# Antibody variants against a bacterial GIY-YIG protein

The starting design is an antibody Fv modelled against a bacterial GIY-YIG domain-containing protein, possibly just one domain of it.

Target sequence: MKLMKIFYVYILASKKDGFLYTGLTSDLPKRIWEHKEGVAEGHTKSYSIKRLVYYEIHDTFEQAEIREKRIKRWRREWKDRLVEERNPEWNDLYSEICK

Starting design: VH: EVQLVESGGGLVQPGGSLRLSCAASGFTFSKNVMNWVRQAPGKGLEWVGEIPAKAFGGTTHYAESVKGRFTISRDDSKNSLYLQMNSLKTEDTAVYYCARMIGPYSDSDDYISGLDPWGQGTTVTVSS VL: DIVMTQTPLSLSVTPGQPASISCKSSQSLLLLDEDLFVNWVLQKPGQSPQRLIYEVSNRASGVPDRFSGSGSGTDFTLKISRVEAEDVGVYYCMQSGTSPTFGQGTKLEIK

Backbone model:
Amino acid sequence: MKLMKIFYVYILASKKDGFLYTGLTSDLPKRIWEHKEGVAEGHTKSYSIKRLVYYEIHDTFEQAEIREKRIKRWRREWKDRLVEERNPEWNDLYSEICK
Amino acid sequence: EVQLVESGGGLVQPGGSLRLSCAASGFTFSKNVMNWVRQAPGKGLEWVGEIPAKAFGGTTHYAESVKGRFTISRDDSKNSLYLQMNSLKTEDTAVYYCARMIGPYSDSDDYISGLDPWGQGTTVTVSS
Amino acid sequence: DIVMTQTPLSLSVTPGQPASISCKSSQSLLLLDEDLFVNWVLQKPGQSPQRLIYEVSNRASGVPDRFSGSGSGTDFTLKISRVEAEDVGVYYCMQSGTSPTFGQGTKLEIK
Repeated sequence: MKLMKIFYVYILASKKDGFLYTGLTSDLPKRIWEHKEGVAEGHTKSYSIKRLVYYEIHDTFEQAEIREKRIKRWRREWKDRLVEERNPEWNDLYSEICK
Repeated sequence: EVQLVESGGGLVQPGGSLRLSCAASGFTFSKNVMNWVRQAPGKGLEWVGEIPAKAFGGTTHYAESVKGRFTISRDDSKNSLYLQMNSLKTEDTAVYYCARMIGPYSDSDDYISGLDPWGQGTTVTVSS
Repeated sequence: DIVMTQTPLSLSVTPGQPASISCKSSQSLLLLDEDLFVNWVLQKPGQSPQRLIYEVSNRASGVPDRFSGSGSGTDFTLKISRVEAEDVGVYYCMQSGTSPTFGQGTKLEIK
């Protein structure tokens, strides 16, 4: 049986009501570590957007890419609702994904 | 060809009511967020409100200046958008446009992007 | 909510010369995840508004390549590399990431 690659669509926040960032990766623990250590390029570094507040899994890159592009274009209210459905306290989920 | 055609404008006294309609054609009306935008004589564009596609479960939104007085509705079976205007004031005098919100994923249930197309407008004059 | 402020409010340009219009938001639009929510609208004399630029930098269908949009954060710009007589009208920036808001408009005239 071959291992199937999976893809994550995730949301980072600087804080509740702060800056958000939607991303896509095949290696979520590594990617979040890069954001937290400031080695990821872009505005997440500039605005300290490091708290993992949401993630979801997709079976293909194409599905994940479509979902990421949709979420990036959502109004803030809709992104907040997505996060709060599973994470009403806006906790950092990083320790959860490192288990 | 994508078209939006407004109707129902006219002269009305302050405190009166008027219902505007917008007929849509050339696109899948039910999948799009529809907007009303107005332009007072000699002035710029002012967003009035929006109604999302019913499948999105979203909330109608209104500019503060019209909240409580104006109601947006849609009839997807008739490809029609409506604006019910109550308690009209002289400052509501404007050309009213309907406009479609579209984007790169126009078939997306919750997509928001710029306004295209715009209708030709219908004129509402509130005067005693 | 988010105020869009345009400068200049009026612009008179010799045909063939470049033009530039600035639009500044009262809050960084990176709060909305990405700079995807700025649009430019043109209203030619006697006509309805028409979409010119969407998602900061993408030209709407039929818009000549002399029009370009750019910007990030709070600062966004529409440029016309060579103004033509048909470009006269009022240009509006708008944001659509929250309840939509428009800039005041910039009237472009030919000198």

All structures and outcomes here are computer predictions rather than laboratory measurements. Numbering is sequential along each chain shown.

In CDR-L1, light-chain S28, L30 and L31 gather around target F19, while light-chain D33 and E34 pair with target K79 and K72, respectively. Further salt bridges join light-chain E55 to target R73 and heavy-chain E50 to target R75. Each mutant is compared with the parent, meaning the best design so far.

1. Heavy-chain E50F, in CDR-H2, replaces the glutamate paired with target R75 with an aromatic ring. The mutant underperforms badly in silico. No reliable pose emerges, probably because phenylalanine cannot balance the arginine's charge.

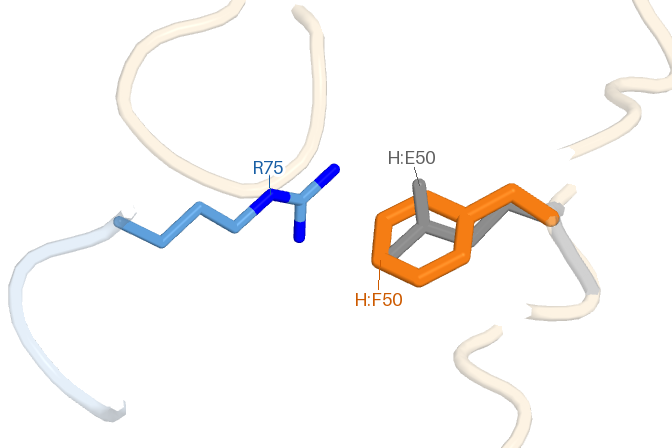
Heavy-chain E50F overlaid on the parent's pose, with the old side chain gray, the new one orange and target R75 blue. Throughout, dashed lines are the polar contacts of just the one model drawn; the text goes by what most predictions agree on, which may be fewer bonds.

2. Heavy-chain I112L moves a side-chain branch in CDR-H3, where isoleucine only grazes target R73. The modelled interaction gets weaker, and the pose becomes uncertain. So marginal a contact does not explain the loss.

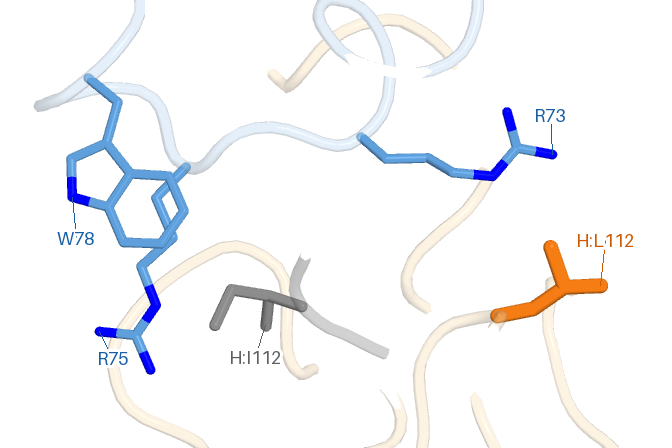
Heavy-chain I112L overlaid on the parent's pose, with target R73, R75 and W78.

3. Light-chain D33Y replaces a CDR-L1 aspartate that lies against target Y21 and K72, hydrogen-bonds to T22 and forms a salt bridge with K79. Its backbone also bonds to target H43. The substitution is expected to hurt. The antibody cannot be placed reliably, suggesting that bulky, neutral tyrosine fits this polar network poorly.

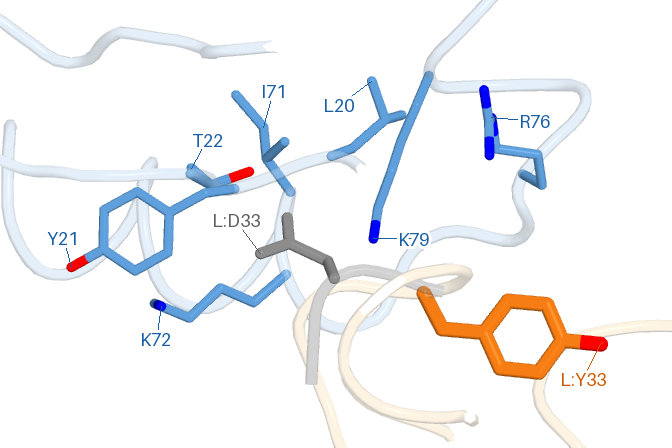
Light-chain D33Y overlaid on the parent's pose, with target residues including Y21, T22, K72 and K79.

4. Heavy-chain D110P puts proline in CDR-H3, where aspartate brushes target W78. The mutant performs about like the parent in silico and is not kept. Proline makes only glancing contact with target R73 and W78, so the aspartate's charge seems to contribute little.

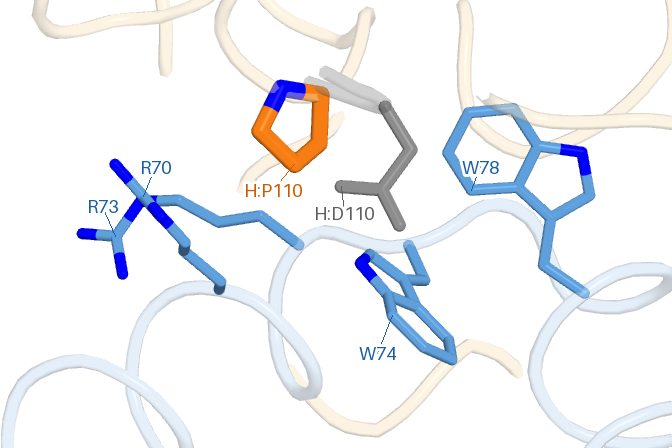
Heavy-chain D110P with target R70, R73, W74 and W78.

5. Light-chain E55D shortens the CDR-L2 acid that pairs with target R73. The modelled interaction is essentially unchanged, and the parent stays. Aspartate makes no lasting target contact, but light-chain L32 now rests against target R76, which may offset the lost salt bridge.

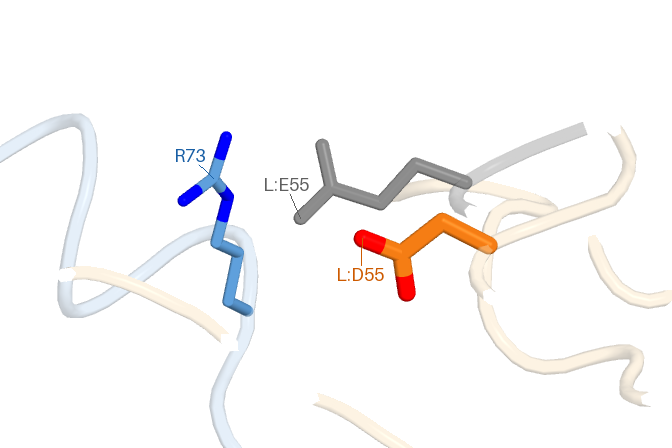
Light-chain E55D with target R73.

6. Light-chain L32G removes the side chain of a CDR-L1 residue whose backbone hydrogen-bonds to target K79. This is expected to hurt greatly, and no dependable pose results. Glycine could make the same bond, but its flexibility may unsettle the loop.

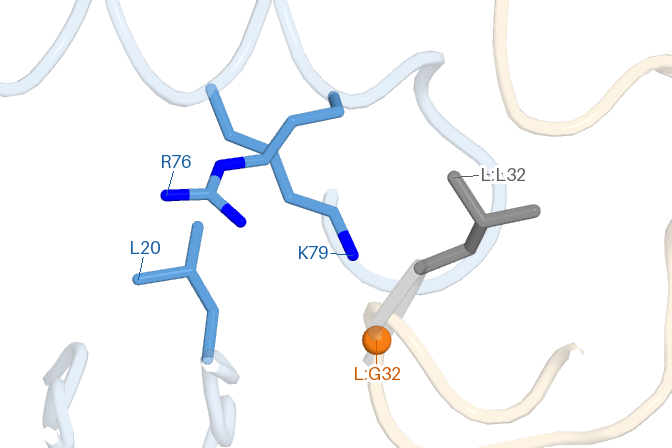
Light-chain L32G with target L20, R76 and K79.

7. Heavy-chain D110E lengthens the CDR-H3 acid that lightly touches target W78. The mutant outperforms the starting design in silico and becomes the parent. Glutamate has no persistent target contact, though light-chain L32 gains packing against target R76, as does light-chain E55 against target R73. The benefit may be indirect, and the contacts leave its cause unclear.

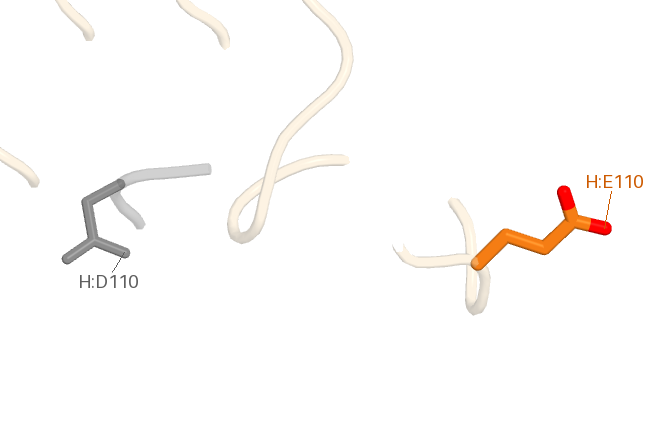
Heavy-chain D110E, with the earlier antibody overlaid on the mutant's pose and no target residue near enough to draw.

8. Heavy-chain P104W enlarges a CDR-H3 residue nestled against target W74 and W78. The modelled interaction weakens. Tryptophan still meets both rings, and heavy-chain H61 and Y105 gain contacts with target E77 and W78, respectively. Proline's compact shape or backbone restraint may matter more than the added contact.

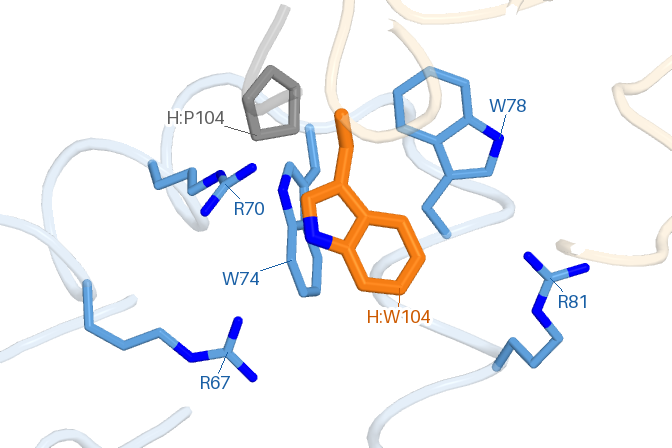
Heavy-chain P104W with target R67, R70, W74, W78 and R81.

9. Heavy-chain P104E exchanges the same proline, beside target W74 and W78, for an acid. In silico, this mutant underperforms by a wide margin and has no trustworthy pose. Like tryptophan, glutamate gives up the proline ring, and its charge is probably a further liability against aromatic side chains.

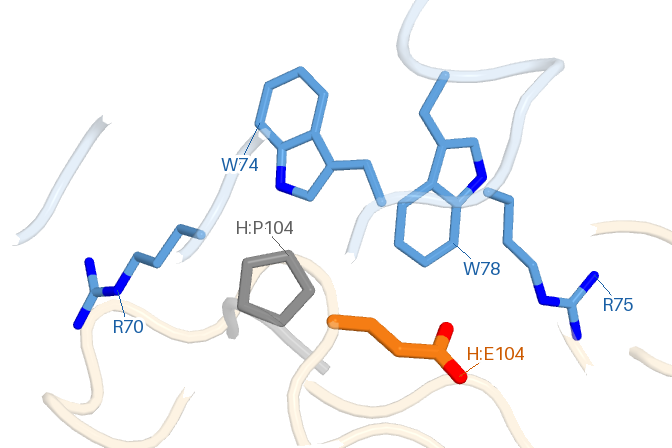
Heavy-chain P104E overlaid on the parent's pose, with target R70, W74, R75 and W78.

10. Light-chain G97S adds a small side chain in CDR-L3, where glycine shares a backbone-to-backbone hydrogen bond with target R76. The modelled interaction gets much weaker, leaving the pose unresolved. That close approach may require glycine's small size or unusual backbone angles.

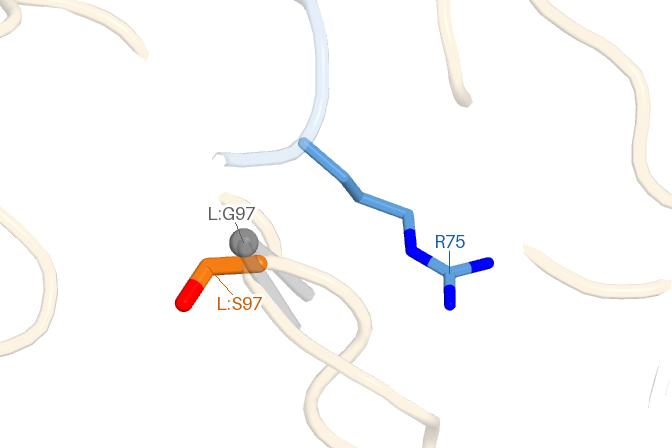
Light-chain G97S with target R75.

11. Light-chain L30R introduces a positive charge in CDR-L1, where leucine sits against target F19, H43 and Y47. The substitution is expected to hurt. Arginine keeps those neighbours and adds a hydrogen bond to target H43, but light-chain L32 loses its packing against target R76. This aromatic patch seems to prefer a nonpolar partner.

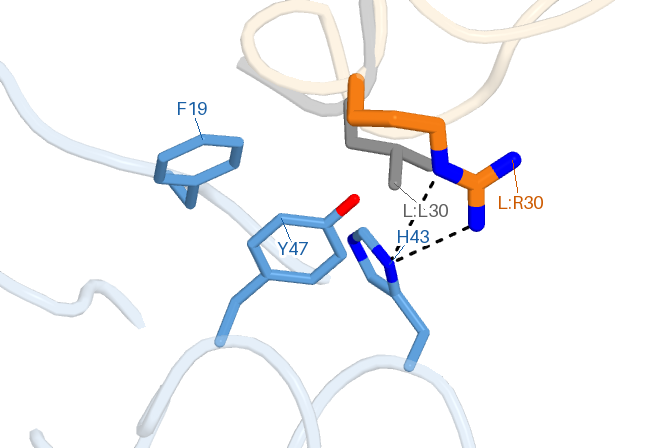
Light-chain L30R with target F19, H43 and Y47.

12. Light-chain L30Q replaces that leucine, against target F19, H43 and Y47, with a neutral amide. The mutant underperforms severely in silico and cannot be positioned with confidence. Both replacements add polarity, but arginine's longer hydrocarbon stem may imitate leucine better than glutamine can.

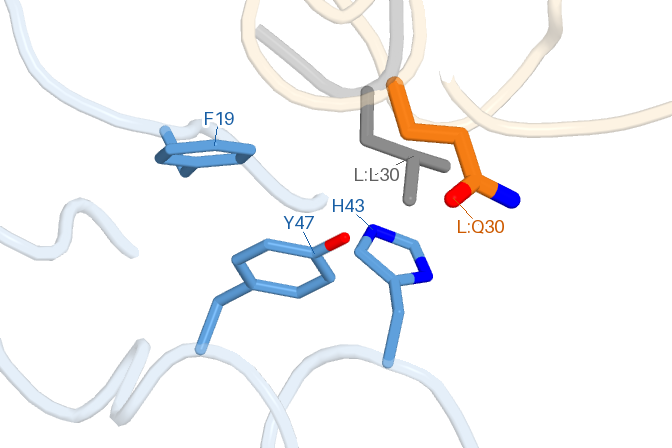
Light-chain L30Q overlaid on the parent's pose, with target F19, H43 and Y47.

13. Light-chain S28I swaps a small CDR-L1 residue touching target F19 for a branched, hydrophobic one. The modelled interaction becomes far weaker. Isoleucine still touches target F19, but light-chain L32 and D33 lose packing against target R76 and K79, respectively. The extra bulk probably shifts the loop.

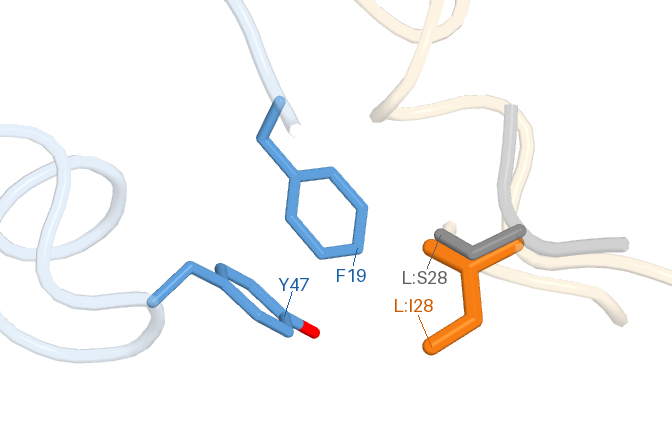
Light-chain S28I with target F19 and Y47.

14. Light-chain S99W places a large ring system in CDR-L3, where serine skims target R75. The mutant underperforms in silico. Tryptophan lies against that arginine, while light-chain E55 loses packing against target R73. Making room for the ring may disturb the neighbouring fit.

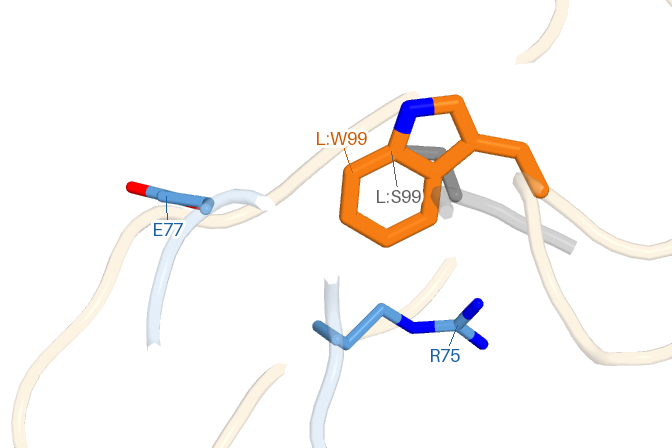
Light-chain S99W with target R75 and E77.

15. Heavy-chain M101E puts an acid in CDR-H3, where methionine rests against target R75. The modelled interaction gets stronger, and this mutant becomes the parent. Glutamate forms a salt bridge with the arginine, joining heavy-chain E50. The charge pairing apparently outweighs a lost hydrogen bond between the backbone of light-chain T98 and target R75.

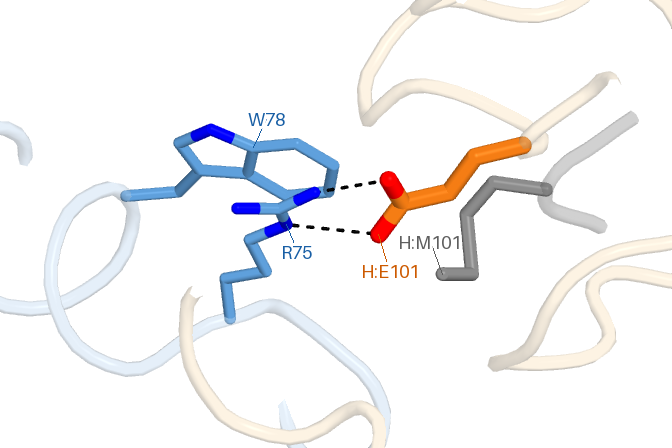
Heavy-chain M101E with target R75 and W78.

16. Heavy-chain E101I trades that glutamate, paired with target R75, for a hydrophobic residue. The change is expected to hurt. Isoleucine scarcely reaches the arginine, although the light-chain T98 bond returns and heavy-chain E50 no longer sits near the like charge of target E77. With methionine also ranking below glutamate, the salt bridge is the likely advantage here.

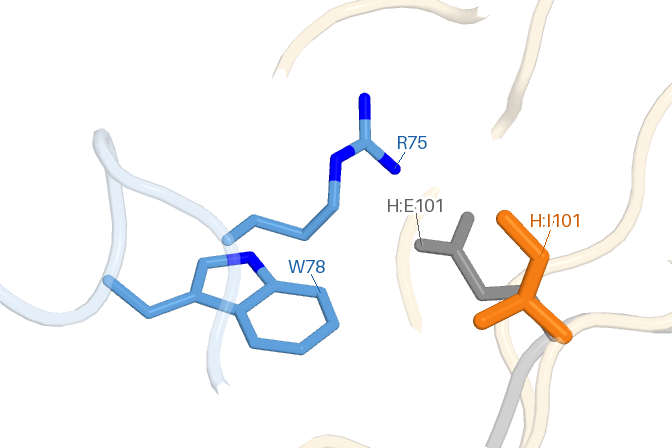
Heavy-chain E101I with target R75 and W78.

17. Light-chain L36D introduces an acid in CDR-L1, where leucine leans against target K72 and R73. The modelled interaction weakens sharply. Aspartate holds no stable contact despite those positive neighbours. Light-chain L30 and E34 lose packing against target F19 and K72, respectively, and light-chain D33 loses its backbone bond to target H43. Leucine probably braces the loop against the hydrocarbon stems of the basic residues.

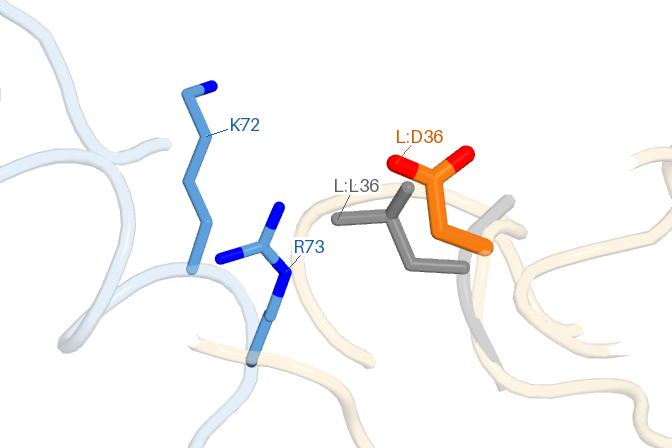
Light-chain L36D with target K72 and R73.

The best design of the series carries heavy-chain D110E and M101E. It far outperforms the starting design in silico, and its interface is predicted with moderate confidence.

Final design: VH: EVQLVESGGGLVQPGGSLRLSCAASGFTFSKNVMNWVRQAPGKGLEWVGEIPAKAFGGTTHYAESVKGRFTISRDDSKNSLYLQMNSLKTEDTAVYYCAREIGPYSDSDEYISGLDPWGQGTTVTVSS VL: DIVMTQTPLSLSVTPGQPASISCKSSQSLLLLDEDLFVNWVLQKPGQSPQRLIYEVSNRASGVPDRFSGSGSGTDFTLKISRVEAEDVGVYYCMQSGTSPTFGQGTKLEIK

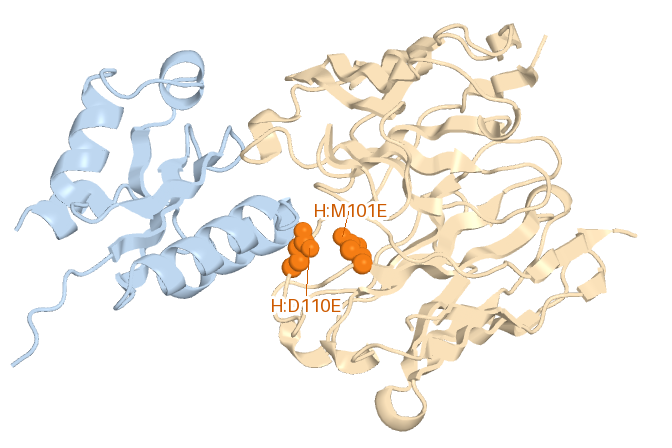
The final complex, with the target pale blue, the antibody pale orange and the side chains that differ from the start as orange spheres.

## What this target wants from a binder

The predictions favor acids that can reach the target's basic side chains: heavy-chain E50 and E101 at target R75, and light-chain D33 at target K79. Light-chain E34 and E55 also form salt bridges, although the former is untested and the latter tolerates shortening. Glutamate is preferred at heavy-chain 110, for no clear structural reason.

They also favor nonpolar packing, with light-chain L30 against target F19 and Y47, light-chain L36 against target K72 and R73, and heavy-chain P104 against target W74 and W78. Loop fit appears best with serine at light-chain 28 and 99, glycine at light-chain 97, leucine at light-chain 32 and isoleucine at heavy-chain 112.

The predictions argue against enlarging those small residues, making the packing positions polar, or adding an acid merely because a positive charge is nearby. A new contact can come at the cost of others, so each substitution is best judged across the whole interface.